Engineer: The target is a YlbF family regulator from a Lachnospiraceae bacterium.

Target sequence: MSSIQKSTEDLIESVKSGAAYRRYRKCEKALKKYPGLSEKLDKLRGDIYRLYDGSNSEELLENTEELQRMYQEMHKIPEVNAYLEAETELILQVRNIYRRLVGEVGIEPPDM

Starting binder sequence: MLAALRKAIRVGLAYLLDYQLRGPGGISRRAFKAELRRLREAIERAGRELYARMSPRDQKLYETFLRRAREFEASR

Computed backbone of the complex, before any changes:
Amino acid sequence: MSSIQKSTEDLIESVKSGAAYRRYRKCEKALKKYPGLSEKLDKLRGDIYRLYDGSNSEELLENTEELQRMYQEMHKIPEVNAYLEAETELILQVRNIYRRLVGEVGIEPPDM
Amino acid sequence: MLAALRKAIRVGLAYLLDYQLRGPGGISRRAFKAELRRLREAIERAGRELYARMSPRDQKLYETFLRRAREFEASR
Repeated sequence: MSSIQKSTEDLIESVKSGAAYRRYRKCEKALKKYPGLSEKLDKLRGDIYRLYDGSNSEELLENTEELQRMYQEMHKIPEVNAYLEAETELILQVRNIYRRLVGEVGIEPPDM
Repeated sequence: MLAALRKAIRVGLAYLLDYQLRGPGGISRRAFKAELRRLREAIERAGRELYARMSPRDQKLYETFLRRAREFEASR
């Protein structure tokens, strides 16, 4: 195992032992008490991506009020709110690690 | 020009929906409102010039975006 591979595994373990990851996993389990809810959230995320990209977006543009209503109904479920907040916190943690790495190494990839 | 405006409205709606779904994800609500306001004002300016040339459907989409952006800007 290379030095970089070992350090990467240690970093992964540190993330998984952290509070953000534990909260995310707890919220994920709580969300599974609602059959079909994860799939519904995934559909909403996909619709938002299609609006950004423009691909197959015509029906979505005509139904944006329905998308907002679905969002509002999802946020009435406390487990959905907790899950989305925990997911965002974990994503930001991982993103900050990436940004520090490329910044300290001196490689700045195109901003995407 | 009409195609560019329609794209800006589409991306603006996606941006608003994304923020509403995810909540504050590294950008404060105040900062998001400021960005949304700048976008809304730009779209409104362009839309005033192009409104008569929009289809009824695009006019409705334009008006929907302006209304929703203003509502969010006014919310707590």

The structures here are computed, and so are the binding calls, which rest on how well each modelled interface scores and not on any measurement. The first variant carries two changes, Arg10Met and Arg57Phe. What do those residues do beforehand, and how does the pair fare?

Analyst: Both are on the binder's helices. On helix 1, the Arg10 side chain hydrogen-bonds to the backbone of target Leu51 and Tyr52 and packs against target Leu51, Gly54 and Leu61. On helix 3, Arg57 forms salt bridges with target Glu58 and Glu62. The variant is expected to be a weaker binder, so the starting design remains the incumbent. Neither new side chain is placed with confidence. A likely reason is that two positive charges are gone, one of them facing two glutamates, but the pair can't say which loss matters more.

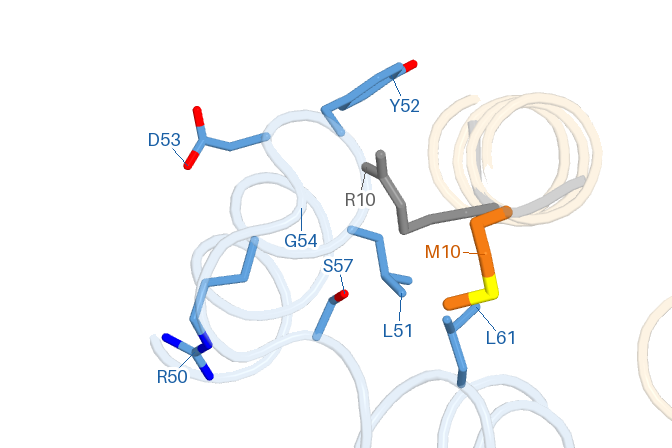
Arg10Met laid onto the earlier design's pose, with the old side chain in gray, the new one in orange and target residues, including Leu51, Tyr52 and Gly54, in blue. These views use one predicted model apiece and draw its polar contacts as dashes; only those that persist from model to model count as bonds in the text.

Engineer: Now Arg57Tyr, as a single change to the starting design.

Analyst: This one tests position 57 alone, where the arginine holds its salt bridges to target Glu58 and Glu62. The calculation disfavors the change, and the incumbent stays. The model gives no trustworthy position for Tyr57. Tyrosine is polar at its tip but carries no positive charge, which probably leaves the two glutamates without a partner.

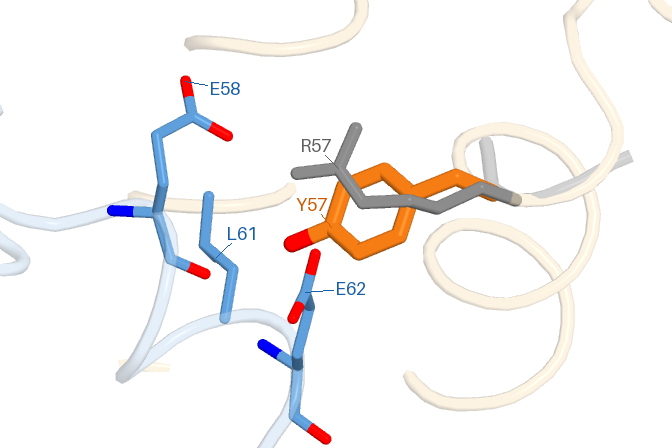
Arg57Tyr laid onto the earlier design's pose, near target Glu58, Leu61 and Glu62.

Engineer: Next is Gly25Ala, in the loop after helix 1.

Analyst: Gly25 has only slight contact with target Thr88 and Leu92. The change is predicted to strengthen binding, and the variant becomes the new incumbent. Ala25 now packs against target Glu85 and Thr88. Nearby on the binder, Gln20 gains packing on target Gln68, and Leu21 gains target Leu41 and Met74 while giving up Ile48. Asp18 loses its hydrogen bond to target Tyr52. The added methyl group plausibly fills a small space that glycine leaves open.

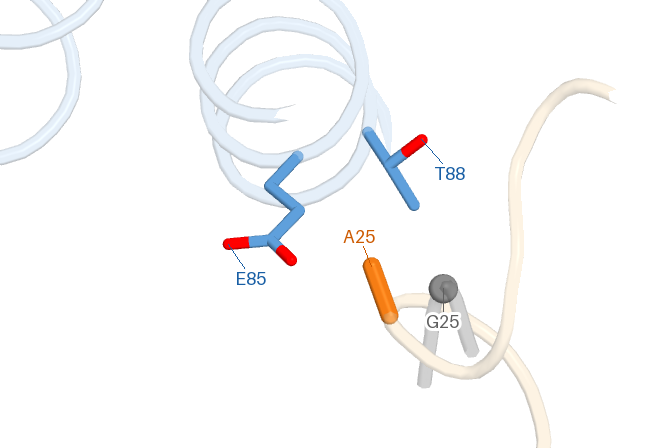
Gly25Ala, with the old binder laid onto the new pose, beside target Glu85 and Thr88.

Engineer: With alanine at 25 in the incumbent, consider Ala25Arg together with Thr64Val.

Analyst: Ala25 packs on target Glu85 and Thr88. The binder's Thr64, on helix 3, only grazes the target's own Thr64. Together the changes are expected to reduce affinity by a wide margin, and they are dropped. Neither new residue has a reliable modelled position. Arginine near a glutamate might look attractive on charge alone, so the old contacts don't explain the result. Arginine's much greater size is one possible cause, though the valine may contribute.

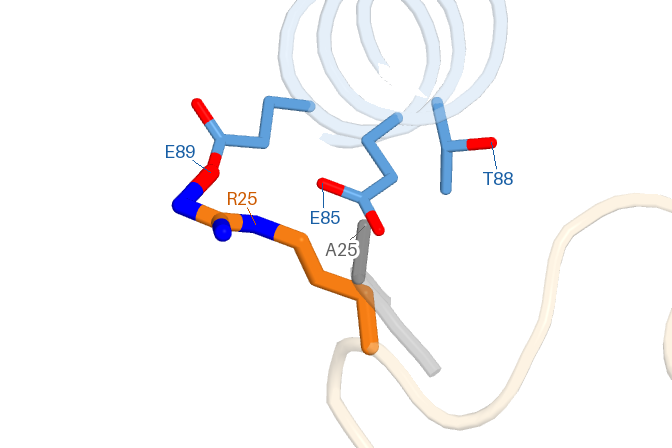
Ala25Arg, near target Glu85, Thr88 and Glu89.

Engineer: Two positions earlier in the same loop, the change is Gly23Leu.

Analyst: Gly23 makes only marginal contact with target His75. The leucine is predicted to weaken binding severely, so the incumbent is unchanged. Leu23 itself gains little, just a light touch on target Thr88, while its neighbors shift. Gln20 loses its packing on target Gln68, and Leu21 loses target Leu41 and Met74. In partial exchange, Asp18 regains its hydrogen bond to target Tyr52, and Gln20 packs on target Tyr71 and bonds to it through its backbone. The bulk of leucine may be what disturbs this stretch.

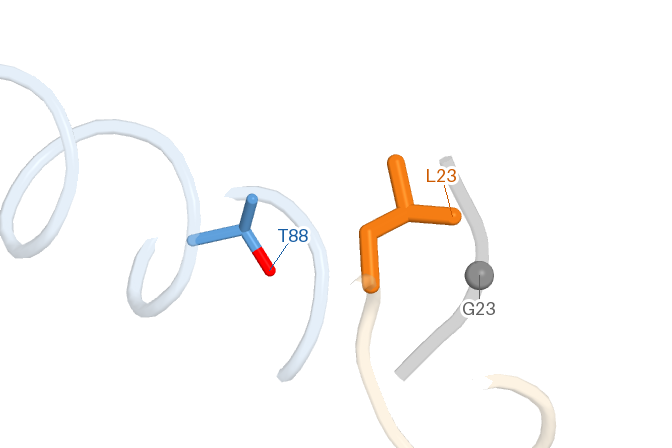
Gly23Leu, with the old binder laid onto the new pose, near target Thr88.

Engineer: Back on helix 1, what about Tyr15Arg?

Analyst: Tyr15 sits at the edge of the interface, with minor contact to target Tyr52. Even so, the calculation strongly disfavors arginine here, and the change is not kept. The new side chain has no dependable placement. So small a contact can't account for so large a drop. Swapping an aromatic ring for a charged chain may be the problem, but that is only an inference.

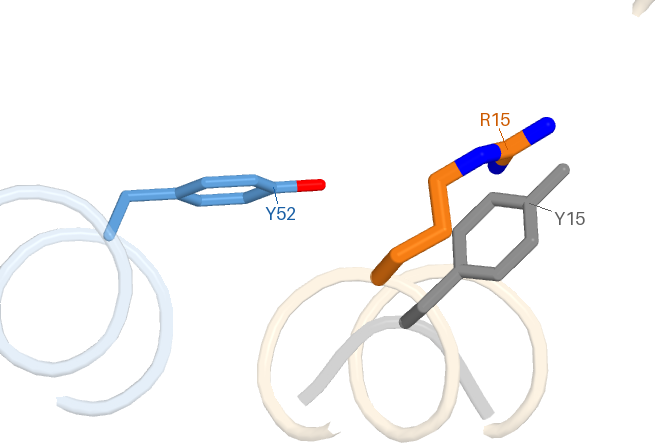
Tyr15Arg, near target Tyr52.

Engineer: The next variant pairs Gln20His on helix 1 with Arg68Leu on helix 3.

Analyst: Gln20 packs on target Gln68. Arg68 does more: it packs on target Thr64, Glu65 and Gln68, forms a salt bridge with Glu65 and hydrogen-bonds to Gln68. The pair is expected to enhance affinity, and both changes carry forward in a new incumbent. His20 now packs on and hydrogen-bonds to target Gln68 and Gln72. Leu68 keeps only its packing on target Glu65, and the binder's Leu13 gains contact with target Thr64. The polar histidine ring seems well suited to two glutamines, yet nothing here separates its effect from the leucine's.

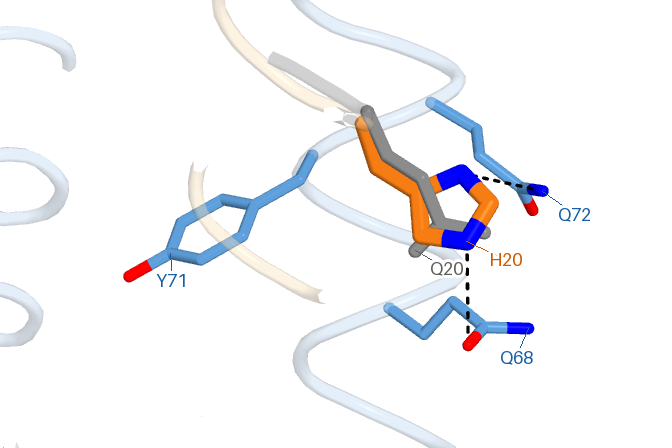
Gln20His, near target Gln68, Tyr71 and Gln72.

Engineer: Position 15 returns with a gentler change, Tyr15Phe, alongside Arg67Asn.

Analyst: Tyr15 still brushes target Tyr52, and Arg67 on helix 3 forms a salt bridge with target Glu65. This variant is predicted to bind about as well as the incumbent, which therefore stays in place. Phe15 makes the same slight contact as before, while Asn67 has no lasting contact with the target. Phenylalanine keeps the aromatic ring, which may be what matters at 15. The lost salt bridge appears to cost little, unless one change is offsetting the other.

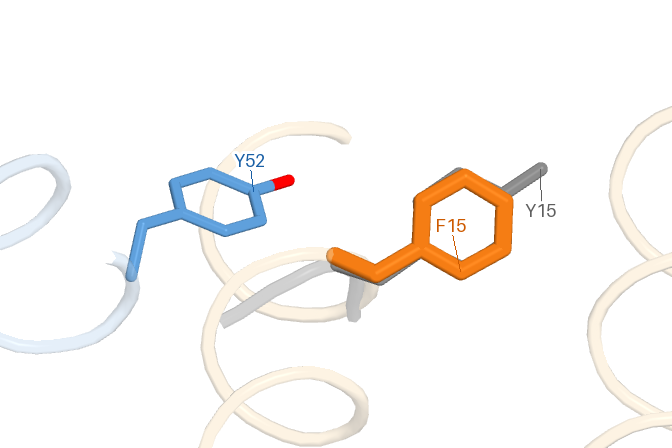
Tyr15Phe, near target Tyr52.

Engineer: Now two small residues on helix 1 change together: Val11Ala and Ala14Val.

Analyst: Val11 packs on target Tyr52, and Ala14 packs on target Leu51 and Tyr52. The double change is expected to make a far weaker binder, so both original residues remain. Neither replacement is modelled with confidence. One side chain shrinks and the other grows against the same tyrosine, so a mismatch in size is a reasonable guess. Which of the two does the harm is unresolved.

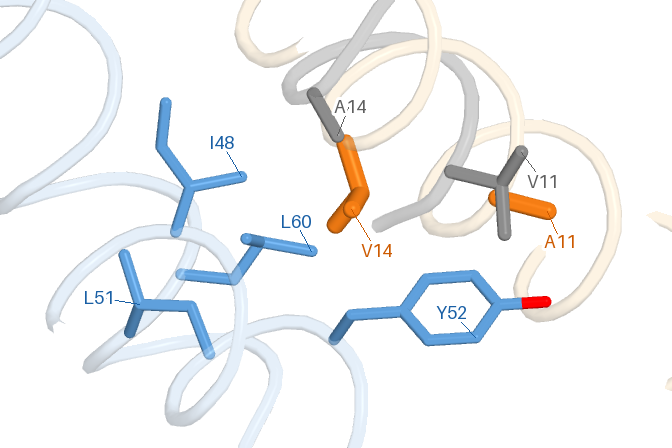
Val11Ala and Ala14Val, near target Ile48, Leu51, Tyr52 and Leu60.

Engineer: Position 57 again, this time Arg57Leu.

Analyst: In the incumbent, Arg57 still bridges to target Glu58 and Glu62. Leucine is predicted to weaken binding by a large amount, and the arginine stays. No confident placement emerges for Leu57. As with tyrosine, the likely cost is the lost positive charge, here with an oily side chain left facing two acids.

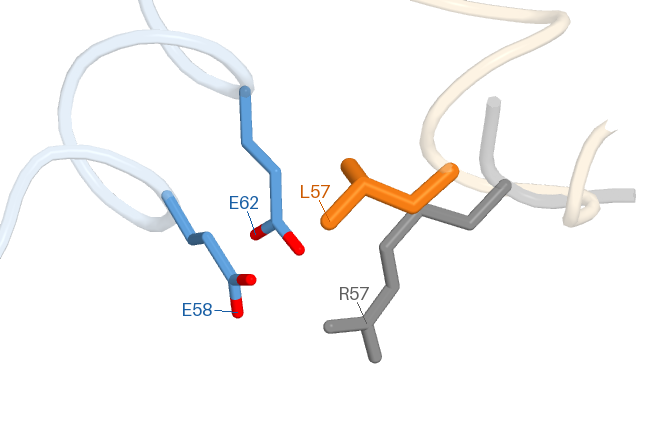
Arg57Leu, near target Glu58 and Glu62.

Engineer: What becomes of Arg10Gln combined with Leu68Ile?

Analyst: Arg10 has its side-chain hydrogen bonds to the backbone of target Leu51 and Tyr52, plus packing on Leu51, Gly54 and Leu61. Leu68 packs on target Glu65. The calculation disfavors the pair heavily, and the incumbent holds. Both new residues lack a settled pose. Glutamine can still hydrogen-bond, but it is shorter than arginine and uncharged, which may leave it unable to do the same job. The isoleucine's share can't be isolated.

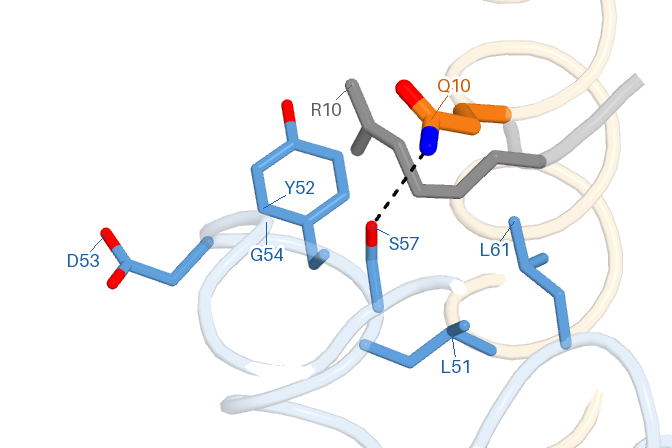
Arg10Gln, near target Leu51, Tyr52, Gly54 and Leu61.

Engineer: Arg57Met offers a longer, flexible side chain at position 57.

Analyst: The starting point is the same pair of salt bridges, to target Glu58 and Glu62. Methionine is expected to reduce affinity sharply, so this change is also set aside. This time the new residue does have a readable contact: Met57 packs on target Glu62. That contact evidently doesn't compensate in the prediction, which fits the idea that charge matters here more than simply filling space.

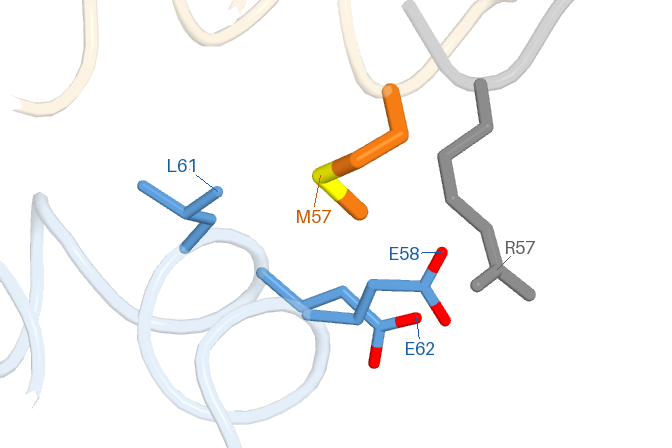
Arg57Met, near target Glu58, Leu61 and Glu62.

Engineer: On helix 1, consider Asp18Met.

Analyst: Asp18 packs on target Ile48. Methionine is predicted to be a much weaker binder's residue, and the aspartate is retained. Met18 has no confident position. An oily side chain might be expected to suit an isoleucine, so the contact listed doesn't explain the drop. Methionine's larger size, or its lack of charge, could be responsible.

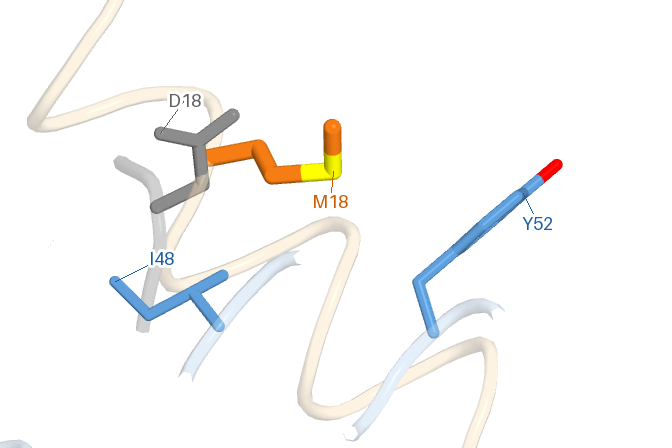
Asp18Met, near target Ile48 and Tyr52.

Engineer: Then a pair on the same helix, Tyr15Glu and His20Met.

Analyst: Tyr15 lightly touches target Tyr52, while His20 packs on and hydrogen-bonds to target Gln68 and Gln72. The variant is expected to bind far less well, and the incumbent is kept. The model can't place either new side chain reliably. Glutamate removes an aromatic ring, and methionine can't replace histidine's polar contacts with the glutamines. Either could plausibly hurt, and the blame can't be divided.

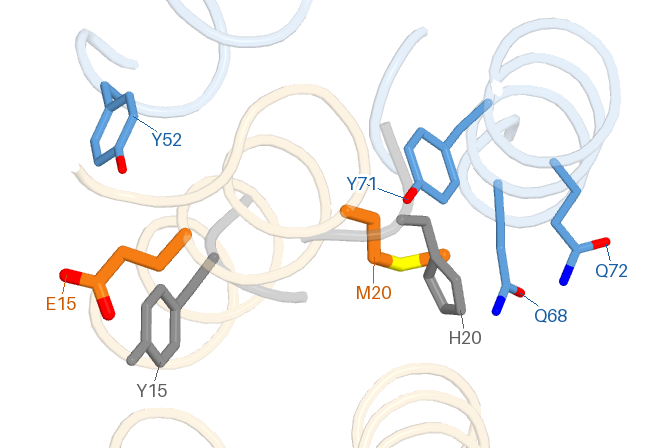
Tyr15Glu and His20Met, near target Tyr52, Gln68, Tyr71 and Gln72.

Engineer: Another helix 1 pair: Ala14Gly and Leu17Ile.

Analyst: Ala14 packs on target Leu51 and Tyr52, and Leu17 on target Leu67, Gln68 and Tyr71. Together the changes are strongly disfavored by the calculation, and neither is adopted. No firm placement is available for the new residues. Glycine has no side chain to fill alanine's place, and isoleucine is the same size as leucine but differently shaped. That suggests a loss of fit, without showing where it begins.

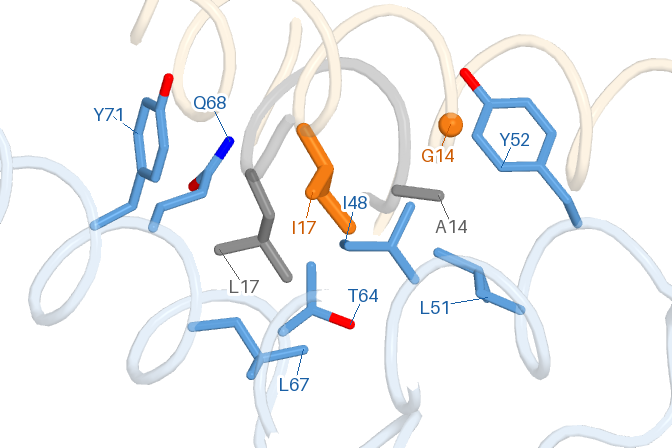
Ala14Gly and Leu17Ile, near target Leu51, Tyr52, Leu67, Gln68 and Tyr71.

Engineer: How does Leu16Ala with Leu21Phe compare?

Analyst: Leu16 has little contact, just the edge of target Gln68. Leu21 is much busier, packing on target Leu41, Tyr71, Met74 and Leu84, with its backbone hydrogen-bonded to His75. The pair is predicted to weaken binding greatly, so both leucines stay. Neither replacement has a trustworthy pose. Phenylalanine's bulkier ring may not fit where Leu21 is surrounded by several target residues, though the loss of Leu16 could also contribute.

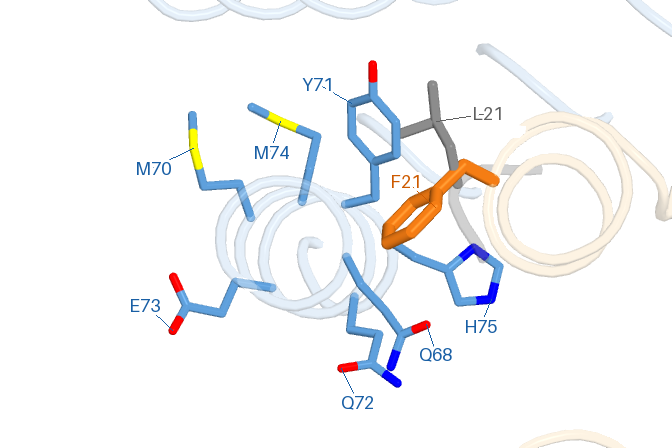
Leu21Phe laid onto the earlier design's pose, near target Gln68, Tyr71, Met74 and His75.

Engineer: Position 18 comes up again with Asp18Leu.

Analyst: Asp18 is unchanged in the incumbent, packed on target Ile48. Leucine is expected to be a far weaker binder's choice, and the change is rejected. Its position is not modelled with confidence either. As with methionine, the replacement is larger and uncharged, and the visible contact alone doesn't show which property is at fault.

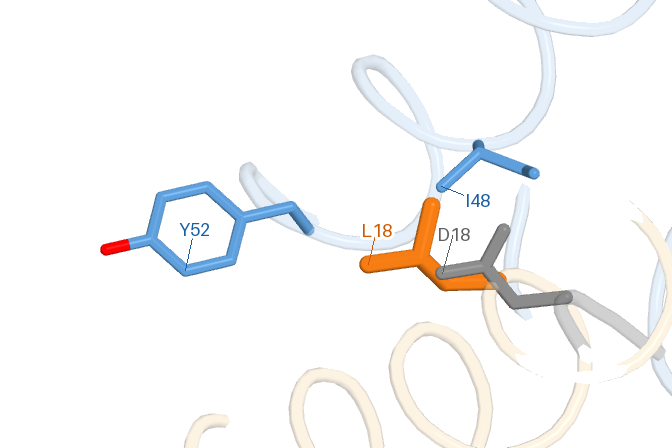
Asp18Leu, near target Ile48 and Tyr52.

Engineer: On helix 3, the change is Leu61His.

Analyst: The binder's Leu61 packs on the target's own Leu61. Histidine is favored by the calculation, and this variant becomes the incumbent. His61 keeps the packing on target Leu61 and adds a hydrogen bond to target Glu62. Around it, Arg57 gains packing on target Glu58, and the binder's Lys60 forms a salt bridge with target Glu62. A polar ring probably suits a site where a leucine lies beside an acid.

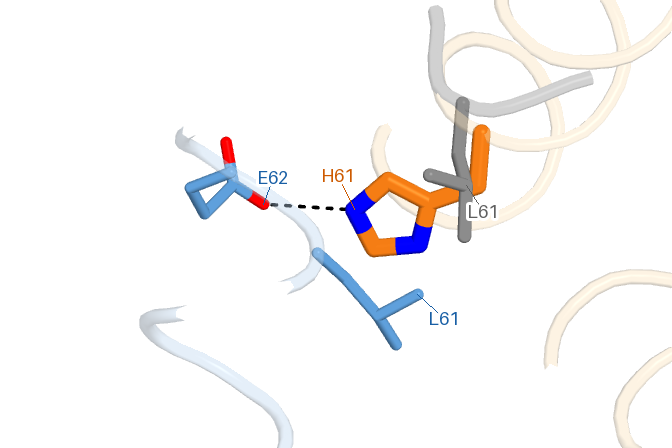
Leu61His, near target Leu61 and Glu62.

Engineer: Which design stands at the end, and what does it say about binding this target?

Analyst: The last incumbent is the overall best, combining Gly25Ala, Gln20His, Arg68Leu and Leu61His. It is predicted to bind far more strongly than the starting design.

Final binder sequence: MLAALRKAIRVGLAYLLDYHLRGPAGISRRAFKAELRRLREAIERAGRELYARMSPRDQKHYETFLRLAREFEASR

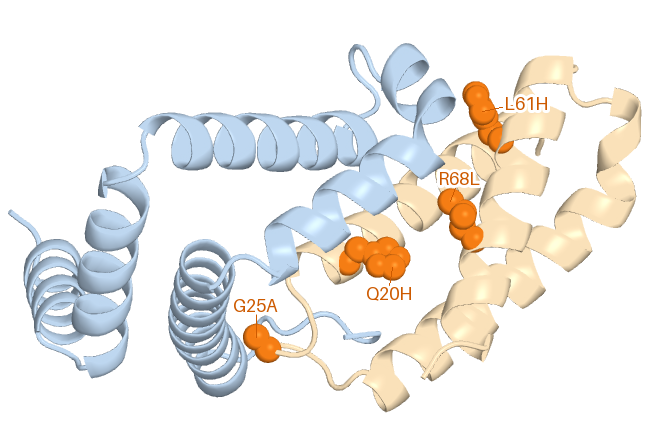
The whole final complex, with the target in pale blue, the binder in pale orange and the side chains that differ from the start as orange spheres.

Engineer: What should carry over to a new binder for this target?

Analyst: The predictions favor positive charge on helix 3, facing target Glu58 and Glu62. Arg57 is the clearest case: tyrosine, leucine and methionine each fail there alone, and phenylalanine fails as part of a pair. At 61, histidine is preferred to leucine. Charge opposite target Glu65 looks less critical, since changing Arg67 in a pair costs little and losing Arg68 comes with a gain, but neither was tested alone.

Helix 1 calls for a close fit. Small residues at 11 and 14 lie against target Tyr52, and leucines at 17 and 21 pack farther along. Every change at these four positions does badly, but always in pairs, so caution is the lesson and not a ranking. Arg10 likewise looks worth keeping, on evidence from pairs only. Asp18 is better supported, as methionine and leucine each fail alone. Position 15 seems to want an aromatic ring: phenylalanine is tolerated within a pair, while arginine alone is not. At 20, a polar histidine matches target Gln68 and Gln72, though its benefit arrives together with Leu68.

In the loop, the predictions favor staying small: alanine at 25 and glycine at 23. The things to avoid are bulk in that loop, oily replacements for Arg57 or Asp18, and charge at position 15.